Nanobody variants against a MerR HTH family regulatory protein

Target, a MerR HTH family regulatory protein from Actinomycetes: MKQRTRGRTVPTELAALAAGVSAATIRKWASRGRLTRYGSRNKAEYSLDELREILRENAARIAV

Starting nanobody: EVQLVESGGGVVQPGGSLRLSCAASGFTFSRWLMYWYRQAAGIERELIASINTDGITNAVKSVKGRFTISRDNSENTMYLQMNSLRAEDTGLYYCAKPRVGGGYLVALDDEDGLYWGQGTLVTVSS

Co-folded model of the target and the binder:
């Protein structure tokens, strides 16, 4: 069984790097309820699954 | 078909510089988020930098301030300017393109969602 990554979270900087957006954008998405913020106040992390859904929605609207 | 061809690797002393290129074809380069990865011997590929369609760049902490990613959409080419090279920067450097739009996060968990180049070898050795 190869699916062991469900529910993985990543720090703000890695989320920004992989998504190709600024860290401020990641924080804005979280403040507007599009991403759930996990971890402590000084170590925010975000769900890869939620981030992937935002990117899929953006791609469906704009390109491809 | 999508093709990515990396070049510019070589042997360099610590503290030296190299500029890598990724020549892209088979897709509308200017509309895609693009990545640089590297792979040291015995280690999985590591996402190190990205550049989006608006020119917003990101890099991992270990290379931030030393490596600069850029793109020239008129030449369908992405670049990685590597300065202050260290022995730990030795490895194969790959450019990558998502298979689907919107910046696919496959590199964190699933490399099958990316197109890859062949890689260019960077050796930092005294």
């Amino acid at each position: 069984m190869k699916q062991r990554t469900r529910g993985r979270t990543v720090p703000t900087e890695l989320a920004a790097l992989a998504a190709g957006v600024s860290a401020a954008t990641i924080r804005k998405w979280a403040s507007r309820g599009r991403l759930t913020r996990y971890g402590s106040r000084n170590k925010a992390e975000y769900s890869l699954d939620e981030l992937r859904e935002i990117l899929r929605e953006n791609a469906a609207r704009i390109a491809v | 078909e999508v093709q990515l061809v990396e070049s510019g690797g070589g042997v360099v002393q610590p503290g030296g510089s190299l500029r890598l290129s990724c020549a892209a074809s088979g897709f509308t380069f200017s509309r895609w988020l693009m990545y640089w990865y590297r792979q040291a011997a015995g280690i999985e590929r590591e996402l190190i930098a990205s550049i989006n369609t608006d020119g917003i760049t990101n890099a991992v902490k270990s290379v931030k301030g030393r490596f600069t990613i850029s793109r020239d959409n008129s030449e369908n080419t992405m670049y990685l300017q590597m300065n202050s090279l260290r022995a730990e920067d030795t490895g194969l450097y790959y450019c990558a393109k998502p298979r689907v739009g919107g910046g696919y996060l496959v590199a964190l968990d699933d490399e099958d969602g990316l197109y890859w180049g062949q890689g260019t070898l960077v050796t930092v050795s005294s």

The site centred on the target's helical Leu14 to Ala19 and the loop residues Gly20 and Val21, extending to Arg8 and a second helical stretch from Leu48 to Ala59. All structures were predicted, and every verdict on binding was computed from them rather than measured. Each trial mutated the template, meaning the best binder so far. Numbering is sequential along each chain and follows no antibody scheme.

Trial 1 changed glycine 103 to aspartate and leucine 108 to tyrosine in CDR3. Gly103 had grazed target Leu55, while Leu108 had rested on target Leu14, Ala18 and Leu48 and hydrogen-bonded through its backbone to Arg8. Predicted recognition of the target was poorer. No reliable pose emerged; tyrosine may have fitted the patch badly, but neither mutation was isolated.

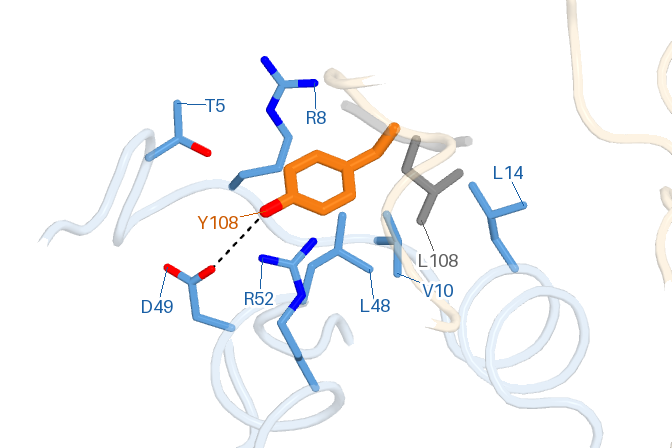
Leucine 108 to tyrosine near target Arg8, Leu14 and Leu48, with the old side chain gray, the new one orange and target residues blue. Only one of the repeated predictions is pictured each time, with dashes for its possible hydrogen bonds; the discussion ignores those that don't recur across predictions.

Trial 2 changed leucine 33 to alanine in CDR1, where the leucine had covered target Gly20. This was a downgrade to predicted binding. The binder could not be placed with confidence, perhaps because alanine was too short to reach the glycine.

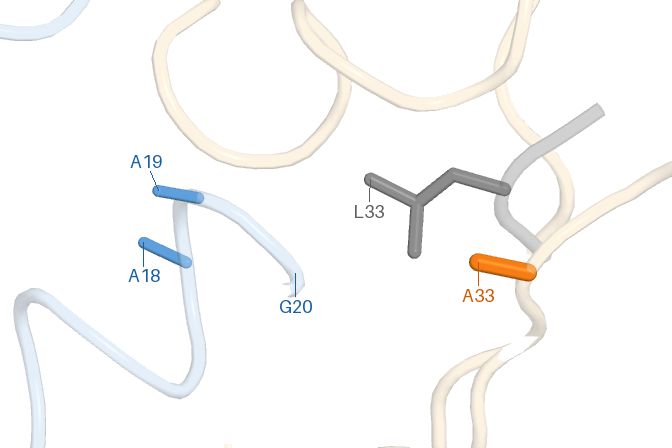
Leucine 33 to alanine near target Ala18, Ala19 and Gly20.

Trial 3 changed serine 50 to isoleucine in CDR2 and glycine 101 to threonine in CDR3. Ser50 had touched target Leu17 and hydrogen-bonded to its backbone, and Gly101 had brushed target Ala59. This form was predicted to grip less tightly. Its pose was uncertain, and isoleucine's lack of a hydroxyl was a plausible cause.

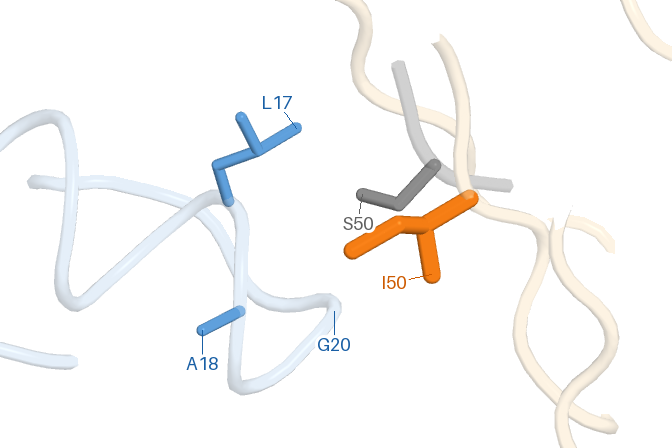
Serine 50 to isoleucine near target Leu17, Ala18 and Gly20.

Trial 4 changed asparagine 58 to leucine in CDR2. The asparagine had lain against target Ala16 and Leu17 and hydrogen-bonded to the backbone of Ala16 and Val21. Compared with the template, the variant lost predicted affinity. No dependable pose was found, probably because leucine, though similar in size, cannot make the amide's hydrogen bonds.

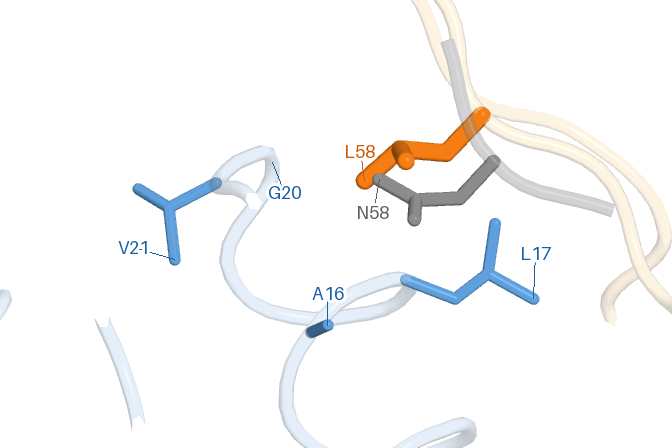
Asparagine 58 to leucine near target Ala16, Leu17 and Val21.

Trial 5 changed tyrosine 104 to glutamate in CDR3, where the tyrosine had only skimmed target Ala18. The mutation rendered the modelled binder far stickier, and this variant became the template. Glu104 lightly touched target Ala18 and Leu55, too little to explain the gain. Its negative charge may have suited the helix carrying target Arg52 and Arg56, although no salt bridge was seen.

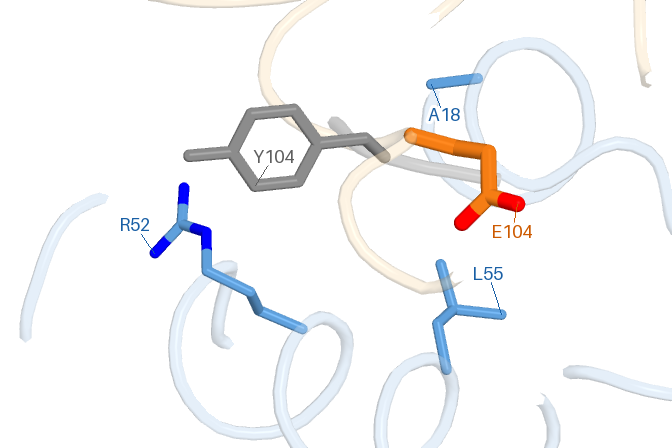
Tyrosine 104 to glutamate near target Ala18, Arg52 and Leu55.

Trial 6 changed isoleucine 56 to valine in CDR2 and leucine 105 to proline in CDR3. Ile56 had leaned on target Val21, and Leu105 had nestled among target Ala18, Ala19, Leu48, Leu51, Arg52 and Leu55. Predicted recognition was far poorer. Val56 only grazed target Gly20 and Pro105 lost the alanines, although binder Leu108 gained contact with target Val10 and Leu48. Proline probably failed to bridge the helices, but the shorter valine may also have mattered.

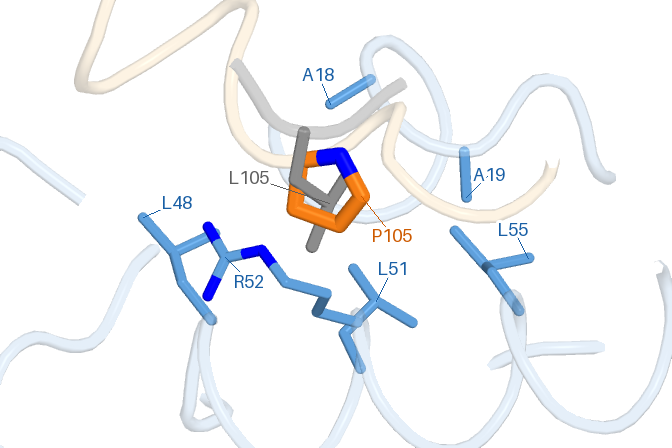
Leucine 105 to proline near target Ala18, Ala19, Leu51 and Leu55.

Trial 7 changed serine 50 to glutamate and, in CDR3, glycine 102 to asparagine. Ser50 had bonded to the backbone of target Leu17, and Gly102 had skirted target Arg52, Leu55, Arg56 and Ala59. The pair was a large downgrade to computed binding. The pose was unresolved; glutamate may have been too long for the serine's place and unable to donate its hydrogen bond.

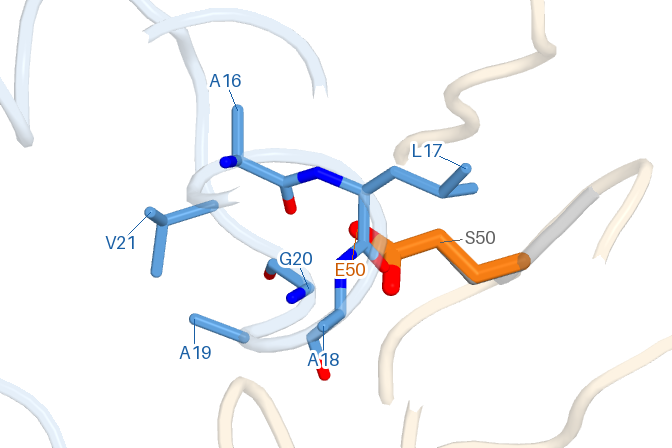
Serine 50 to glutamate, laid onto the template's pose, near target Leu17 and Ala18.

Trial 8 changed leucine 105 to glutamine. The leucine had joined target Ala18 and Ala19 to the helix face around Leu51. The glutamine form was predicted to grip far less tightly. Gln105 made no lasting contact and binder Leu108 lost target Leu14, while binder Glu104 and Val106 settled against target Arg56 and Arg52, respectively. A polar amide was probably unsuited to this largely nonpolar hollow.

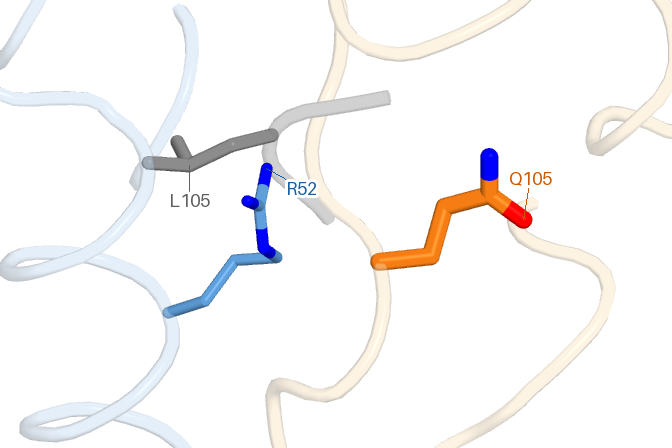
Leucine 105 to glutamine near target Arg52, with the old binder laid onto the new pose.

Trial 9 changed leucine 33 to alanine and methionine 34 to leucine in CDR1. Leu33 had covered target Gly20, whereas Met34 had made no stable contact. Against the template, the variant showed a large loss of predicted affinity. It had no trustworthy pose, as in trial 2, which suggested that the alanine was again a liability.

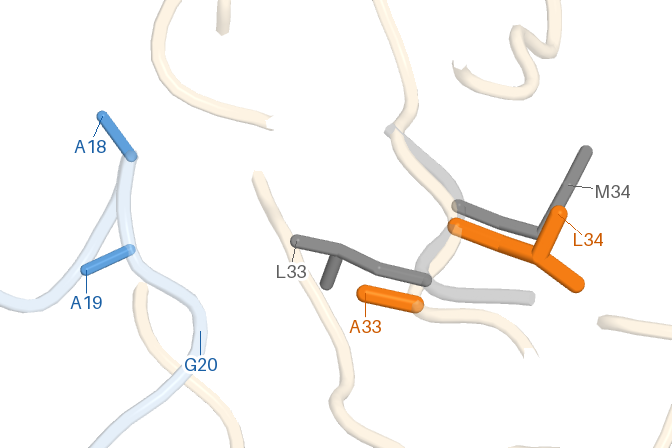
Leucine 33 to alanine and methionine 34 to leucine, with target Ala18, Ala19 and Gly20.

Trial 10 changed glutamate 104 to glutamine and leucine 108 to asparagine. Glu104 had brushed target Ala18 and Leu55, and Leu108 had rested on target Leu14 and Ala18. Together they made the modelled binder far less sticky. Its placement was unreliable, and the lost charge, the lost nonpolar side chain or both could have been responsible.

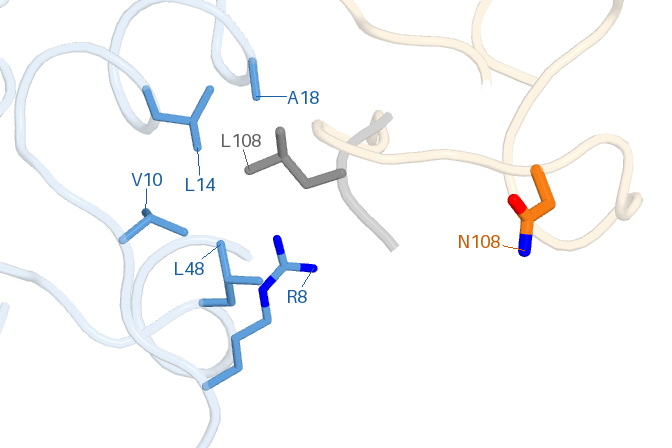
Leucine 108 to asparagine, laid onto the template's pose, near target Leu14 and Ala18.

Trial 11 changed arginine 99 to lysine and glycine 101 to threonine in CDR3. Arg99 had made no persistent contact, and Gly101 had just reached target Ala59. Predicted recognition was better, and both mutations entered the template. Lys99 stayed free of the target and Thr101 still only grazed Ala59, so the contacts did not explain the gain, and neither mutation could be credited alone.

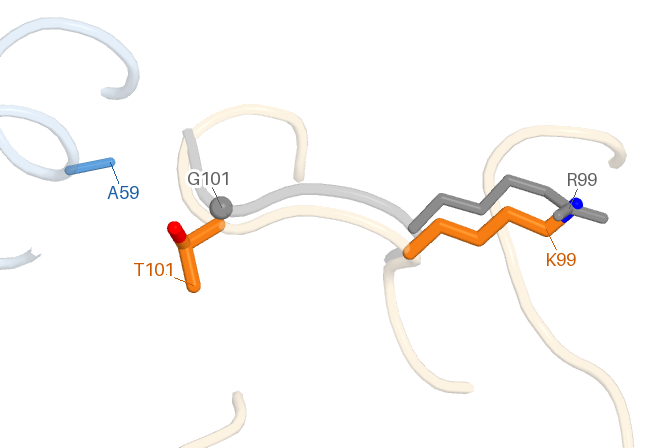
Arginine 99 to lysine and glycine 101 to threonine, with target Ala59.

Trial 12 changed serine 50 to tryptophan and glutamate 104 to leucine. Ser50 had hydrogen-bonded to target Leu17, and Glu104 had skimmed target Ala18 and Leu55. This was a steep downgrade to predicted binding. No convincing pose remained. The bulky ring probably crowded the target backbone, and removing the charge may have added to the cost.

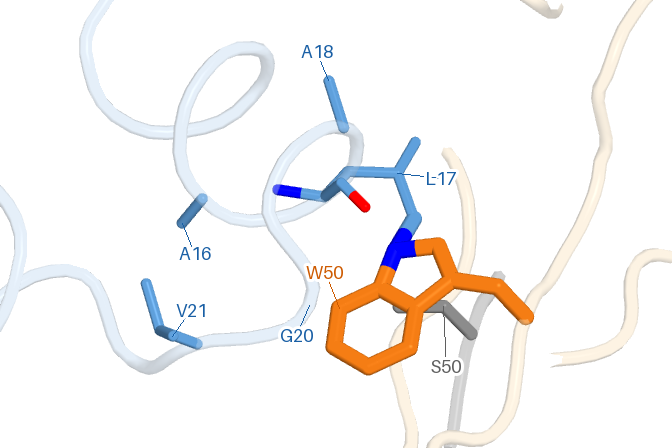
Serine 50 to tryptophan near target Ala16, Leu17 and Ala18.

Trial 13 changed only glutamate 104 to threonine, at the same light contact with target Ala18 and Leu55. The threonine form was expected to hold the target far less tightly. Thr104 still grazed Leu55, and so small a change in contacts supported the inference that charge mattered here.

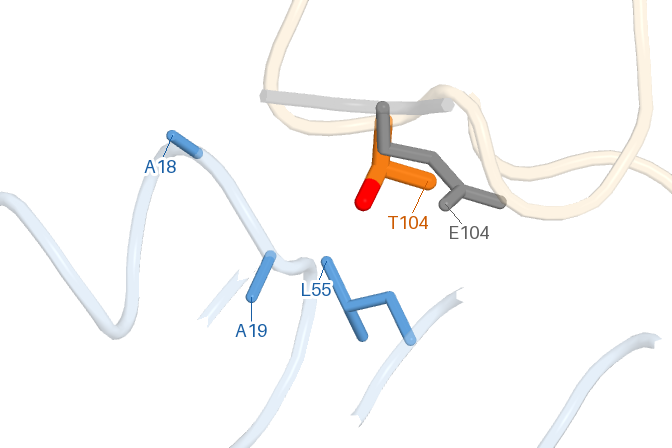
Glutamate 104 to threonine near target Ala18, Ala19 and Leu55.

Trial 14 changed glycine 102 to methionine and leucine 108 to tyrosine. Gly102 had skirted the target helix from Arg52 to Ala59, and Leu108 had engaged target Arg8, Leu14, Ala18 and Leu48. Relative to the template, computed affinity fell sharply. Met102 lay against target Arg52, Leu55 and Arg56, but Tyr108 lost the hydrogen bond to Arg8 and only brushed Val10, Leu14 and Ala18. A poorly seated ring may have outweighed any benefit from methionine.

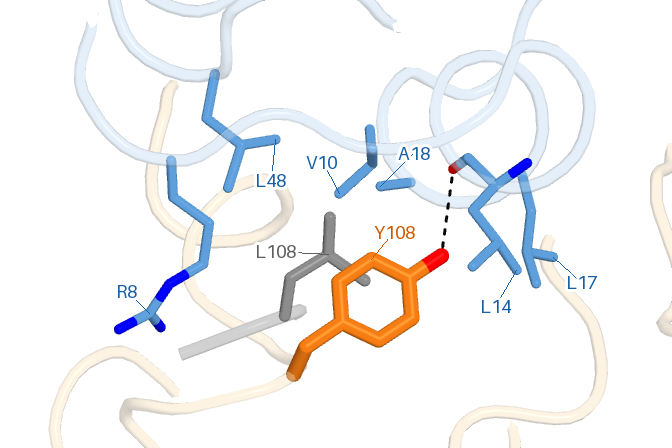
Leucine 108 to tyrosine near target Val10, Leu14 and Ala18.

Trial 15 changed asparagine 52 to glutamine in CDR2. The asparagine had sat against target Gly20 and hydrogen-bonded to its backbone. The mutation left the binder far less sticky in the prediction. Gln52 kept the hydrogen bond but lost the close packing, suggesting that length mattered as well as the amide.

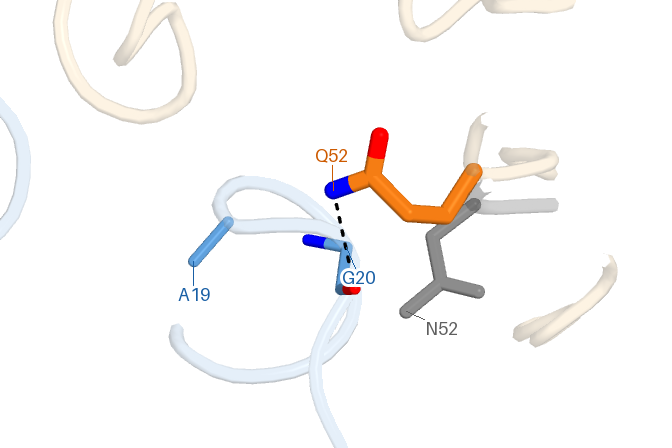
Asparagine 52 to glutamine near target Ala19 and Gly20.

Trial 16 changed leucine 33 to tyrosine at the contact with target Gly20. Predicted recognition was far poorer. The complex could not be modelled reliably. Since alanine had also fared badly, the position seemed to need a medium-sized side chain.

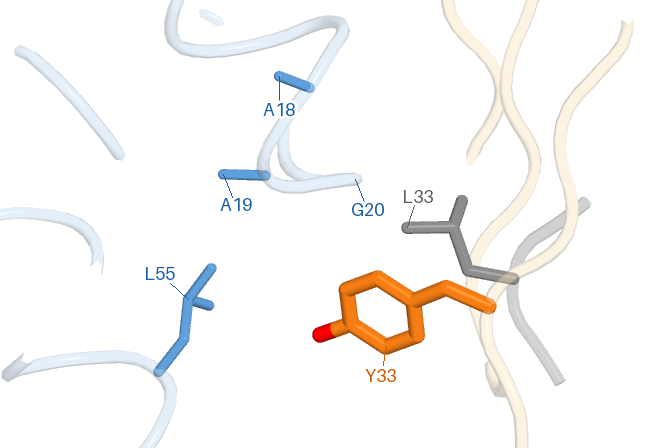
Leucine 33 to tyrosine near target Ala19, Gly20 and Leu55.

Trial 17 changed valine 106 to alanine in CDR3, where the valine had made no consistent target contact. This was an upgrade to predicted binding, and it was kept. Ala106 made none either, so the contacts offered no explanation; a smaller side chain may have helped the loop settle.

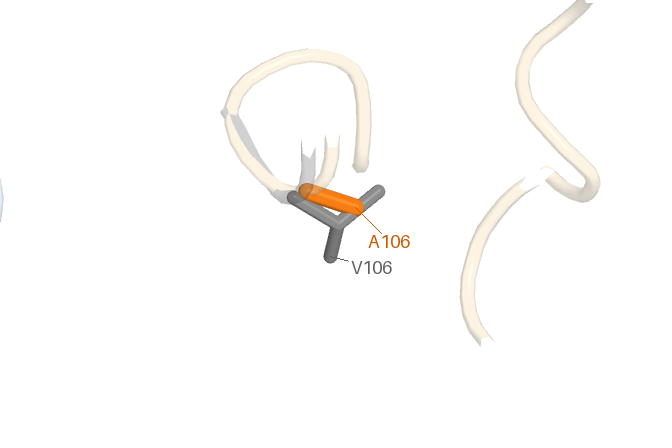
Valine 106 to alanine, with no target residue close enough to draw.

The best design overall was: EVQLVESGGGVVQPGGSLRLSCAASGFTFSRWLMYWYRQAAGIERELIASINTDGITNAVKSVKGRFTISRDNSENTMYLQMNSLRAEDTGLYYCAKPKVTGGELAALDDEDGLYWGQGTLVTVSS

It carried arginine 99 to lysine, glycine 101 to threonine, tyrosine 104 to glutamate and valine 106 to alanine, all in CDR3, and was predicted to bind far better than the start. In its confidently modelled interface, Thr101 rested on target Ala59, and binder Asp109 formed a salt bridge with target Arg52 in place of its original partner, Arg8.

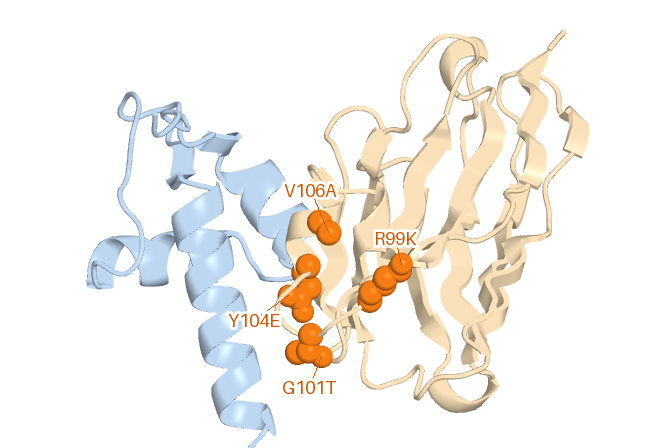
The final complex, with the target pale blue, the binder pale orange and side chains that differ from the start as orange spheres.

Overall, the predictions favored a binder that met the target's backbone from Ala16 to Val21 with short polar side chains, namely Ser50, Asn52 and Asn58. Binder Tyr35 and Leu47 also engaged this stretch but were never varied. Leucine was favored at binder position 33 over target Gly20, at 105 between the helices, and at 108 against target Leu14 and Ala18, although 108 was only mutated in pairs. At the binder's rim, the predictions preferred glutamate at 104, alanine at 106, and Lys99 together with Thr101. They disfavored longer or nonpolar replacements for the short hydrogen-bonding residues, small, polar or aromatic replacements for the leucines where these were tried, and loss of the negative charge at 104.